# Binder variants against a YdhG-like domain-containing protein

The target is a YdhG-like domain-containing protein.

Target sequence: MNIKKPTTINEYIGSFPNDVQEILEEIRMTIQKAAPDAKEKISYSMPAFDQNGIVVYFAAFKNHIGLYALPSGHETFKEELSKYKSGKGSVQFPLNEPMPFALITKIVKFRVKENLEKKVKI

Starting minibinder sequence: SREKRLKRLRFLIALQKEEIYDAIVVRKDAVDDFGGNPSEEELFIYADFERERPVKRAKLRRLKRAYRRAL

The two are predicted to dock like this:
């Protein structure tokens, strides 16, 4: 069966079961509210937000949401992220637990600020 | 001025190196998230990382060439 590669966040979200779609939409809205000037895009076939460079990526997996806020985002918030399974540039939010929307907001705002500060100095 | 152009190119080179590093980290972490039987969506993610890798490295090479020419 040939599944089409998503070109929009709507197409990406639409490929999942309804309960996962709801979680993905809530994460999408949380990011958009935290970064109102960011542009939605698909990057590496994942939902992404861009404001003077990538702000974050996110994706749904079998049992978790993966949030990818680049190494600097994950290092800055490492203590608040310590209760989650994580890598150097990733964190897993289990689908069977409430999403930490307040923490996601903080991370996104930091990443936007970081991107803007780098671009302005040029 | 030549000095201003060199300073901008040094900054752009550093930024591109950081972008390459970030992509390597995100790729590794995303692939680790797939598990043992990746979905079709996850296979698209893998393919895109592999497609973009040489593009990002070519941009770094172009910036380094521009810097050398401005010396």
């Amino acid at each position: 069966m040939n599944i089409k590669k998503p070109t929009t966040i709507n197409e990406y979200i639409g490929s999942f079961p309804n309960d996962v779609q709801e979680i993905l939409e809530e994460i999408r809205m949380t990011i958009q509210k935290a970064a109102p000037d960011a542009k939605e895009k698909i990057s590496y076939s994942m939902p992404a937000f861009d404001q003077n460079g990538i702000v974050v990526y996110f994706a749904a997996f079998k049992n978790h949401i993966g949030l990818y806020a680049l190494p600097s985002g994950h290092e800055t918030f490492k203590e608040e992220l310590s209760k989650y399974k994580s890598g150097k540039g990733s964190v897993q939010f289990p689908l069977n637990e409430p999403m930490p929307f307040a923490l996601i907001t903080k991370i996104v705002k930091f990443r936007v600020k970081e991107n803007l500060e780098k671009k302005v100095k040029i | 001025s030549r000095e201003k152009r060199l300073k901008r190119l040094r900054f752009l080179i550093a930024l591109q190196k950081e972008e390459i590093y970030d992509a390597i980290v995100v790729r590794k972490d995303a692939v680790d998230d797939f598990g043992g039987n990746p979905s079709e969506e996850e296979l698209f993610i893998y393919a895109d990382f592999e497609r973009e890798r040489p593009v990002k490295r070519a941009k770094l090479r172009r910036l380094k060439r521009a810097y050398r020419r401005a010396l």

All structures and binding effects described here are computed predictions, not measurements.

## Helix 2 at the target's Y44–M46 stretch

The first variant carries F49->M in binder helix 2, and its predicted effect is neutral. The phenylalanine lies against target Y44 and M46, whereas methionine keeps only Y44. Elsewhere, binder I45 picks up target Y44 and binder V26 loses target Y68. An aromatic ring appears dispensable here, and the starting design remains the current lead.

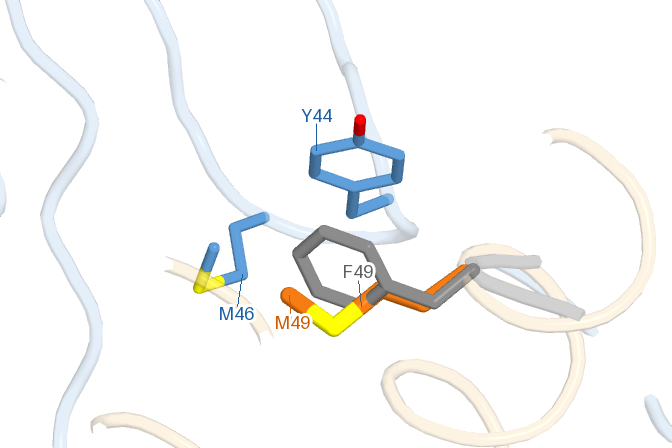
F49->M beside target Y44 and M46, with the old side chain in gray, the new one in orange and target residues in blue. In every panel, a dashed line is a polar contact in that particular model; only those that persist from model to model count as bonds in the text.

Next door, D48->W is predicted to diminish binding. The aspartate forms a salt bridge with target K5, rests on target Y44 and hydrogen-bonds to both the backbone and side chain of target S45. Tryptophan merely leans on S45, and the binder shifts, gaining contacts with target N52 and K41 while slipping off P71 and I122. A bulky, uncharged ring probably cannot replace the carboxylate's polar network, and the swap is dropped.

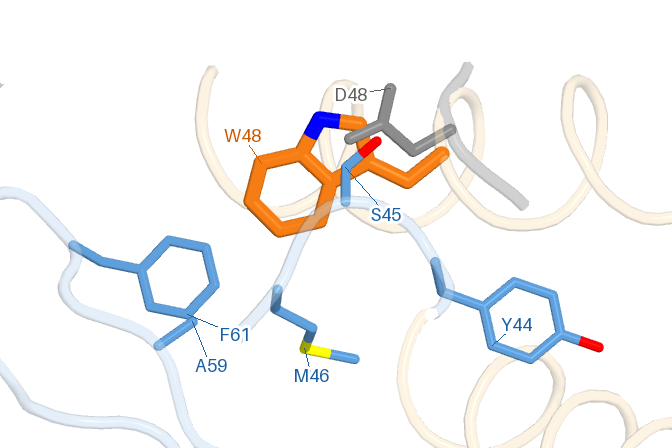
D48->W near target Y44, S45 and M46, with the old binder laid onto the new pose.

Shortening a helix 2 side chain with I45->V leaves predicted binding about the same. Isoleucine sits against target S45 and M46, while valine, one carbon smaller, only grazes that stretch. Binder F49 also loses its contact with target M46. The patch seems to tolerate looser packing, but the current lead keeps I45.

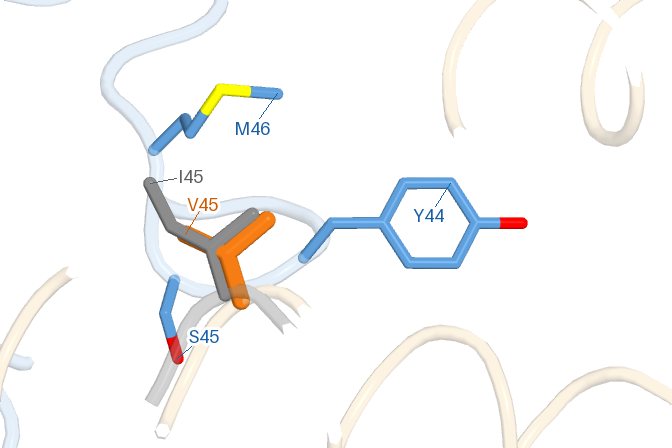
I45->V beside target Y44, S45 and M46.

## Helix 1 at the target's G87–S90 turn

One variant pairs V25->L in helix 1 with E40->G in helix 2, and the predicted effect is negative. Leucine meets target P71 and K88 just as valine does. Binder E40 only brushes target M1 and I3, and glycine retains a faint contact with I3.

The surrounding contacts change more. Binder D22 loses target P71, and binder D29 loses target G87 and its hydrogen bond to the K88 backbone. New packing by binder A23, V26 and A30 apparently does not compensate. This variant alone cannot separate the two swaps, and neither is kept.

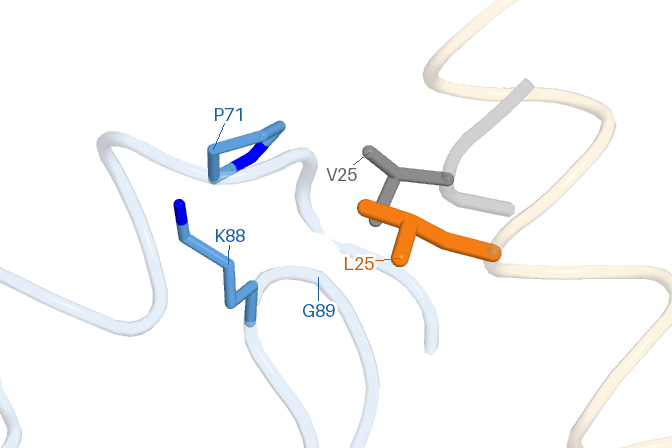
V25->L beside target P71, K88 and G89.

The helix 1 charge reversal D29->K is predicted to diminish binding severely. The aspartate nestles against target G87, G89 and S90, hydrogen-bonding to the backbone of K88, G89 and S90 and to the S90 hydroxyl. With lysine, the binder can no longer be placed reliably on the target. A run of backbone NH groups suits a small anion, so a long, positive side chain that cannot accept their hydrogen bonds probably removes a central anchor. D29 stays.

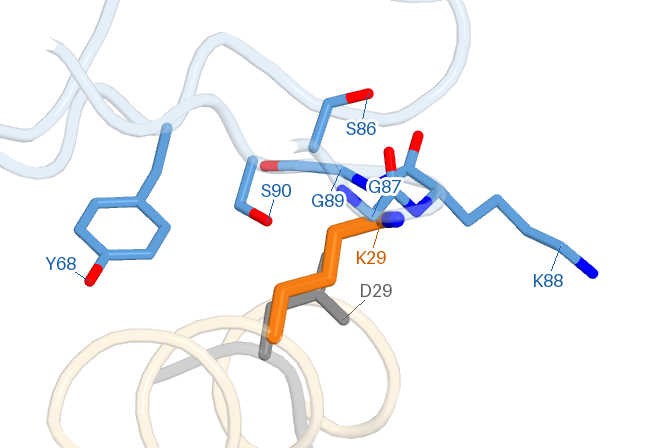
D29->K near target G87, K88, G89 and S90, with the variant laid onto the earlier design's pose.

## The target's termini and strand surface

Together, F44->Y and R51->Q in helix 2 have a neutral predicted effect. Binder F44 lies along target K4 and K5, and the tyrosine keeps K5 while trading K4 for a hydrogen bond to the target I3 backbone. Binder R51 holds a positive charge close to target K5, whereas glutamine has no lasting contact. Adding a hydrogen bond and removing a like charge both look helpful, so the contacts do not explain the lack of gain. The pair is not adopted.

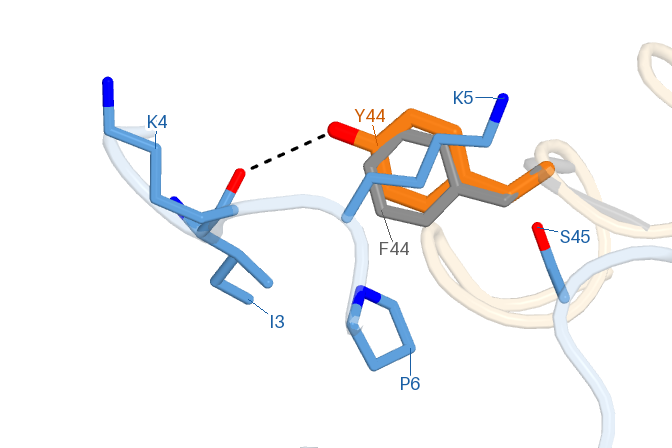
Binder F44->Y beside target I3, K4 and K5.

R8->K, early in helix 1, makes no appreciable difference to predicted binding. The arginine only skims I122, the target's last residue, and lysine finds no regular partner. With the charge preserved there is presumably little to lose, and the current lead is unchanged.

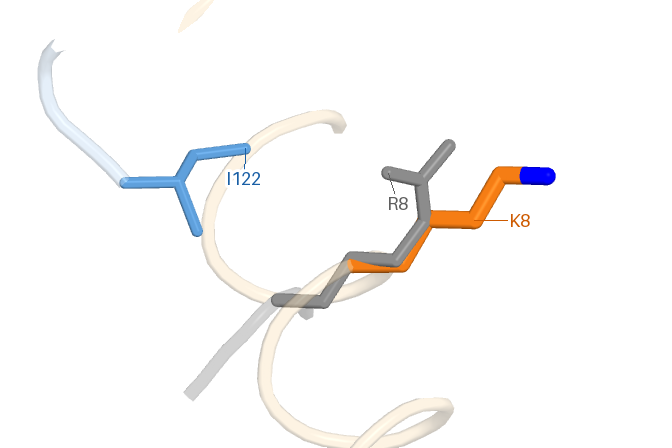
R8->K near target I122.

For V26->P, further along helix 1, the predicted effect is strongly negative. Valine presses against Y57 and Y68 on the target's strands, and the proline variant yields no dependable bound arrangement. Proline lacks the backbone NH that a helix needs, so it likely distorts the segment carrying binder D29 as well as disturbing the packing on the tyrosines. V26 is retained.

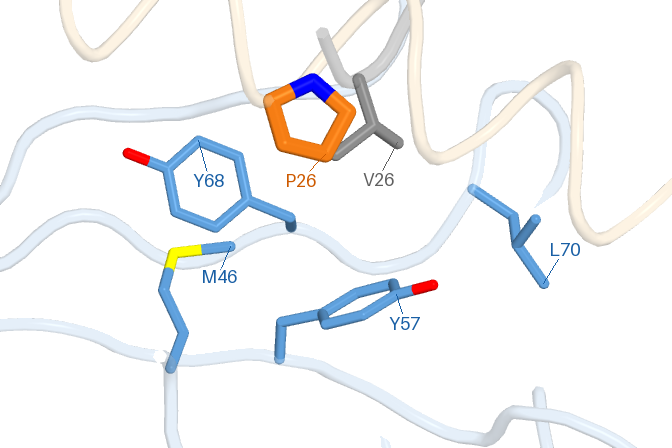
V26->P with target M46, Y57, Y68 and L70.

## Helix 2 along the target's N-terminal region

The conservative swap E41->D is predicted to leave binding essentially unchanged. Glutamate hardly reaches target S15, while aspartate forms a hydrogen bond with it. In helix 1, binder F11 moves from target I122 to V120. A peripheral hydrogen bond competes with water, which may be why it adds so little, and the swap is not carried forward.

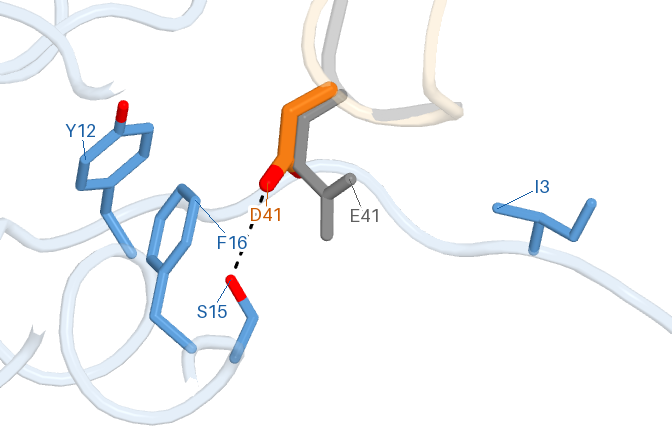
E41->D near target I3, Y12, S15 and F16.

On its own, E40->G has a neutral predicted effect. Glancing contacts with target M1 and I3 shrink to I3 alone, and binder E41 settles against I3. The current lead stays, but this result helps interpret the earlier pair: since glycine is tolerated, V25->L is the likely cause of that loss. The larger leucine may nudge binder D29 out of its best position.

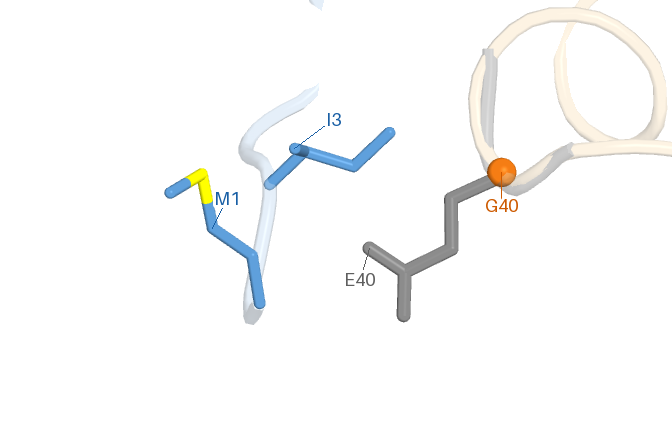
E40->G near target M1 and I3.

Combining E40->K with D48->E is predicted to diminish binding. Lysine 40 gives up the faint contacts with the target's N-terminus. Glutamate 48 preserves the salt bridge to target K5 and the packing on target Y44, but loses the hydrogen bonds to S45. Binder I45 also leaves target S45 and picks up F61.

Neither swap is tested alone, and neither is kept. Still, both replacements of D48 lose the S45 hydrogen bonds in variants that fare worse, suggesting that this position needs aspartate's length as well as its charge.

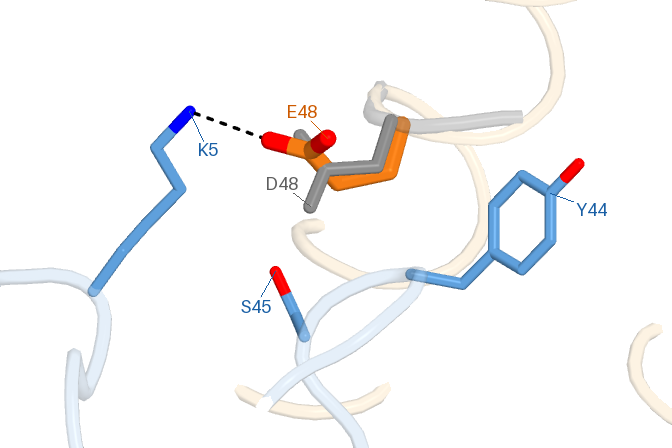
D48->E beside target K5, Y44 and S45.

E41->K, a charge reversal near the start of helix 2, is predicted to boost binding. Where glutamate scarcely meets target S15, lysine lies against both S15 and F16. Its long aliphatic stem probably supplies nonpolar contact with the phenylalanine, which would also explain why the short aspartate brings no benefit despite its hydrogen bond. This variant becomes the current lead.

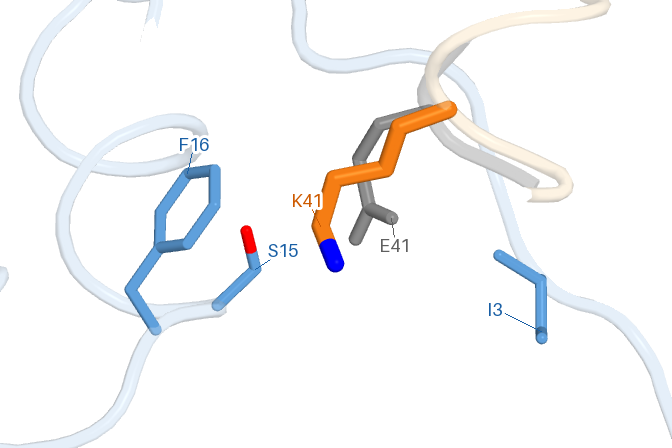
E41->K near target I3, S15 and F16.

## Around target P71, Y68 and F61

With Y21->E and A23->K added to helix 1 of the current lead, the predicted effect is negative. Binder Y21 rests on target P71 and hydrogen-bonds to K88, and glutamate holds on to neither. At position 23, alanine's marginal contact with target Y44 grows into lysine packing on Y44 and Y57. Aromatic rings pair well with proline, so losing the tyrosine may outweigh that gain, although the lysine could itself be unfavorable. Both swaps are left behind.

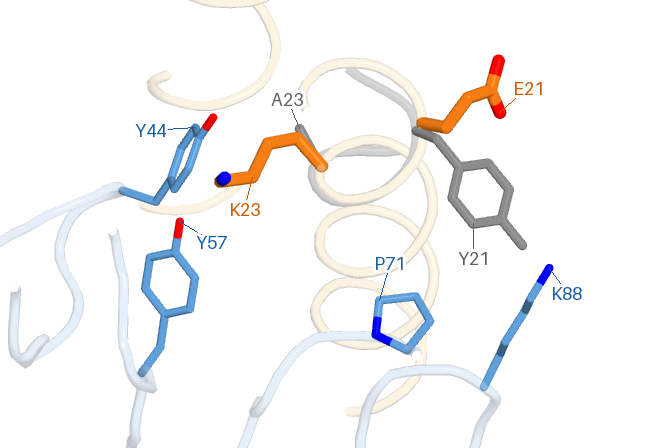
Y21->E and A23->K with target Y44, Y57, P71 and K88.

Enlarging a small helix 1 residue with A30->F is predicted to diminish binding. Alanine fits against target Y68, and phenylalanine reaches both Y68 and F61. However, binder V26 loses target Y57, and binder D33 loses its packing and hydrogen bond with target H64, despite new packing on Q92. The ring seems to act as a wedge, gaining contact at its neighbors' expense. A30 remains.

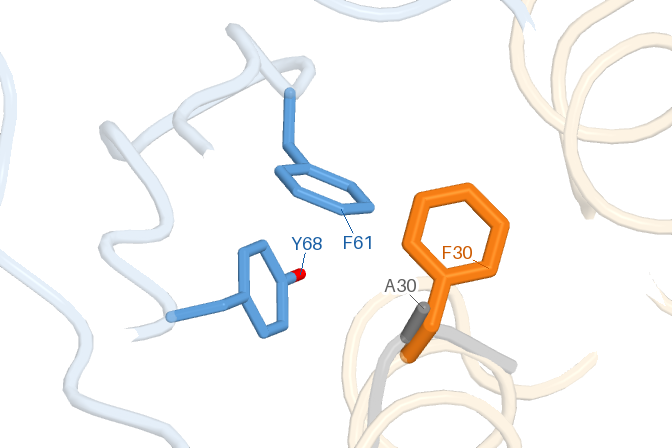
A30->F beside target F61 and Y68.

The predicted effect of E42->D in helix 2 is positive. Both acids lie against target F61, so the contacts offer no clear explanation. One possibility is that the shorter, less flexible aspartate costs less to hold in place. D42 joins K41 in the current lead.

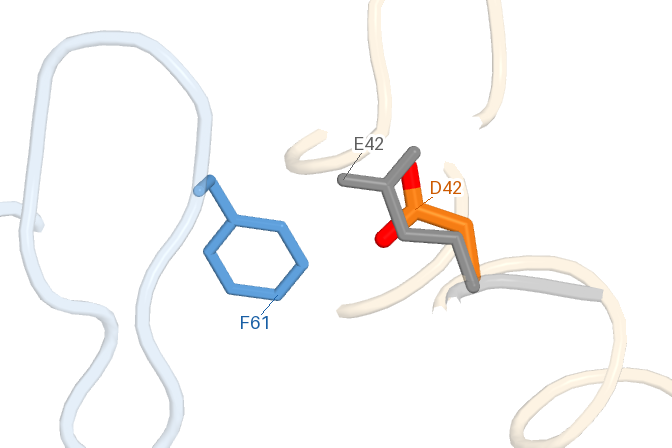
E42->D beside target F61.

## Target N52, Y44 and the C-terminal tail

A variant with E19->R in helix 1 and F49->M in helix 2 is predicted to boost binding. Binder E19 has no consistent partner, whereas arginine reaches the backbone of target N52 and hydrogen-bonds to it. Methionine 49 again keeps target Y44 and gives up M46. Helix 1 also engages more of the target's tail, with binder R8 against V120 and binder F11 against K118 and V120.

F49->M alone is neutral in the starting design, which makes the arginine, a long side chain well suited to donating to a backbone carbonyl, the likelier contributor. It is not tested separately, though, and the two may act together. Both enter the current lead.

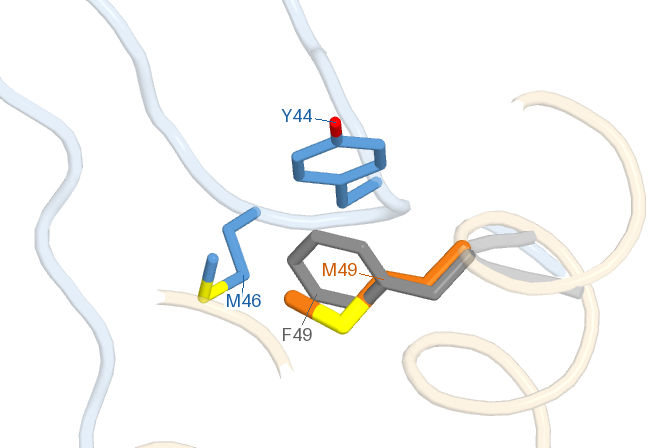
F49->M beside target Y44 and M46.

Near the binder's N-terminus, K4->T leaves predicted binding much as it is. The lysine touches target I122, and the shorter threonine makes no persistent contact. This touch at the very tip of the target appears to matter little, and the swap is not taken up.

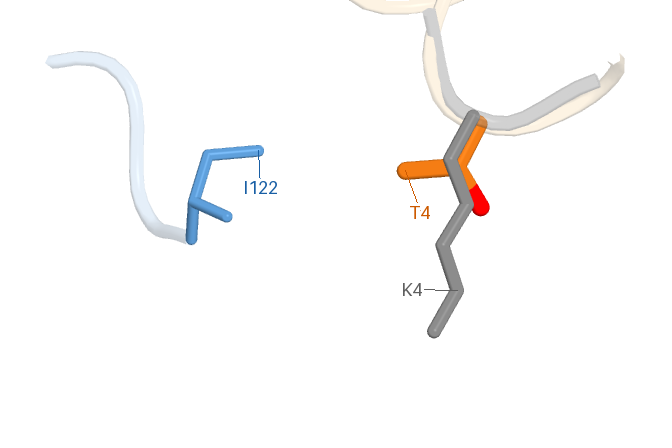
Binder K4->T near target I122.

## The whole interface

The best design overall carries E19->R, E41->K, E42->D and F49->M. Relative to the start, these swaps together are predicted to boost binding greatly.

Final binder sequence: SREKRLKRLRFLIALQKERIYDAIVVRKDAVDDFGGNPSEKDLFIYADMERERPVKRAKLRRLKRAYRRAL

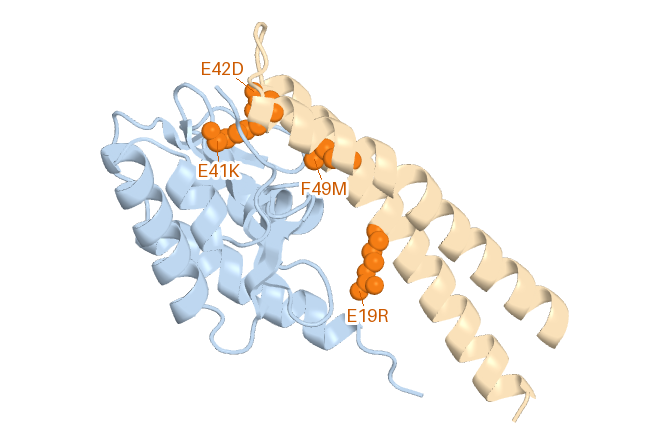
The final complex, with the target in pale blue, the binder in pale orange and side chains that differ from the start as orange spheres.

The predictions favor a binder anchored by short acidic side chains: D29 at the target's G87–S90 turn, and D48 at target K5 and S45. Along helix 1, they favor compact nonpolar residues, with V25 on target P71 and K88, V26 on Y57 and Y68, and A30 on Y68. Binder Y21 on target P71 also looks worth keeping, as does binder D33, which is never swapped but hydrogen-bonds to target H64, Y68 and Q92.

The predicted gains lie around this core. They come with lysine at binder position 41 against target S15 and F16, aspartate at 42 against target F61, and probably arginine at 19 reaching the target N52 backbone. Binder positions 4, 8, 40, 44, 45, 49 and 51 each accept a replacement with little predicted change.

The predictions argue against reversing the charge of binder D29, putting proline at 26, adding bulk at 30 or 48, and probably enlarging V25 or lengthening D48 even to glutamate. Extra contacts are not expected to help when they come at the cost of the hydrogen bonds made by binder D29, D33 or D48.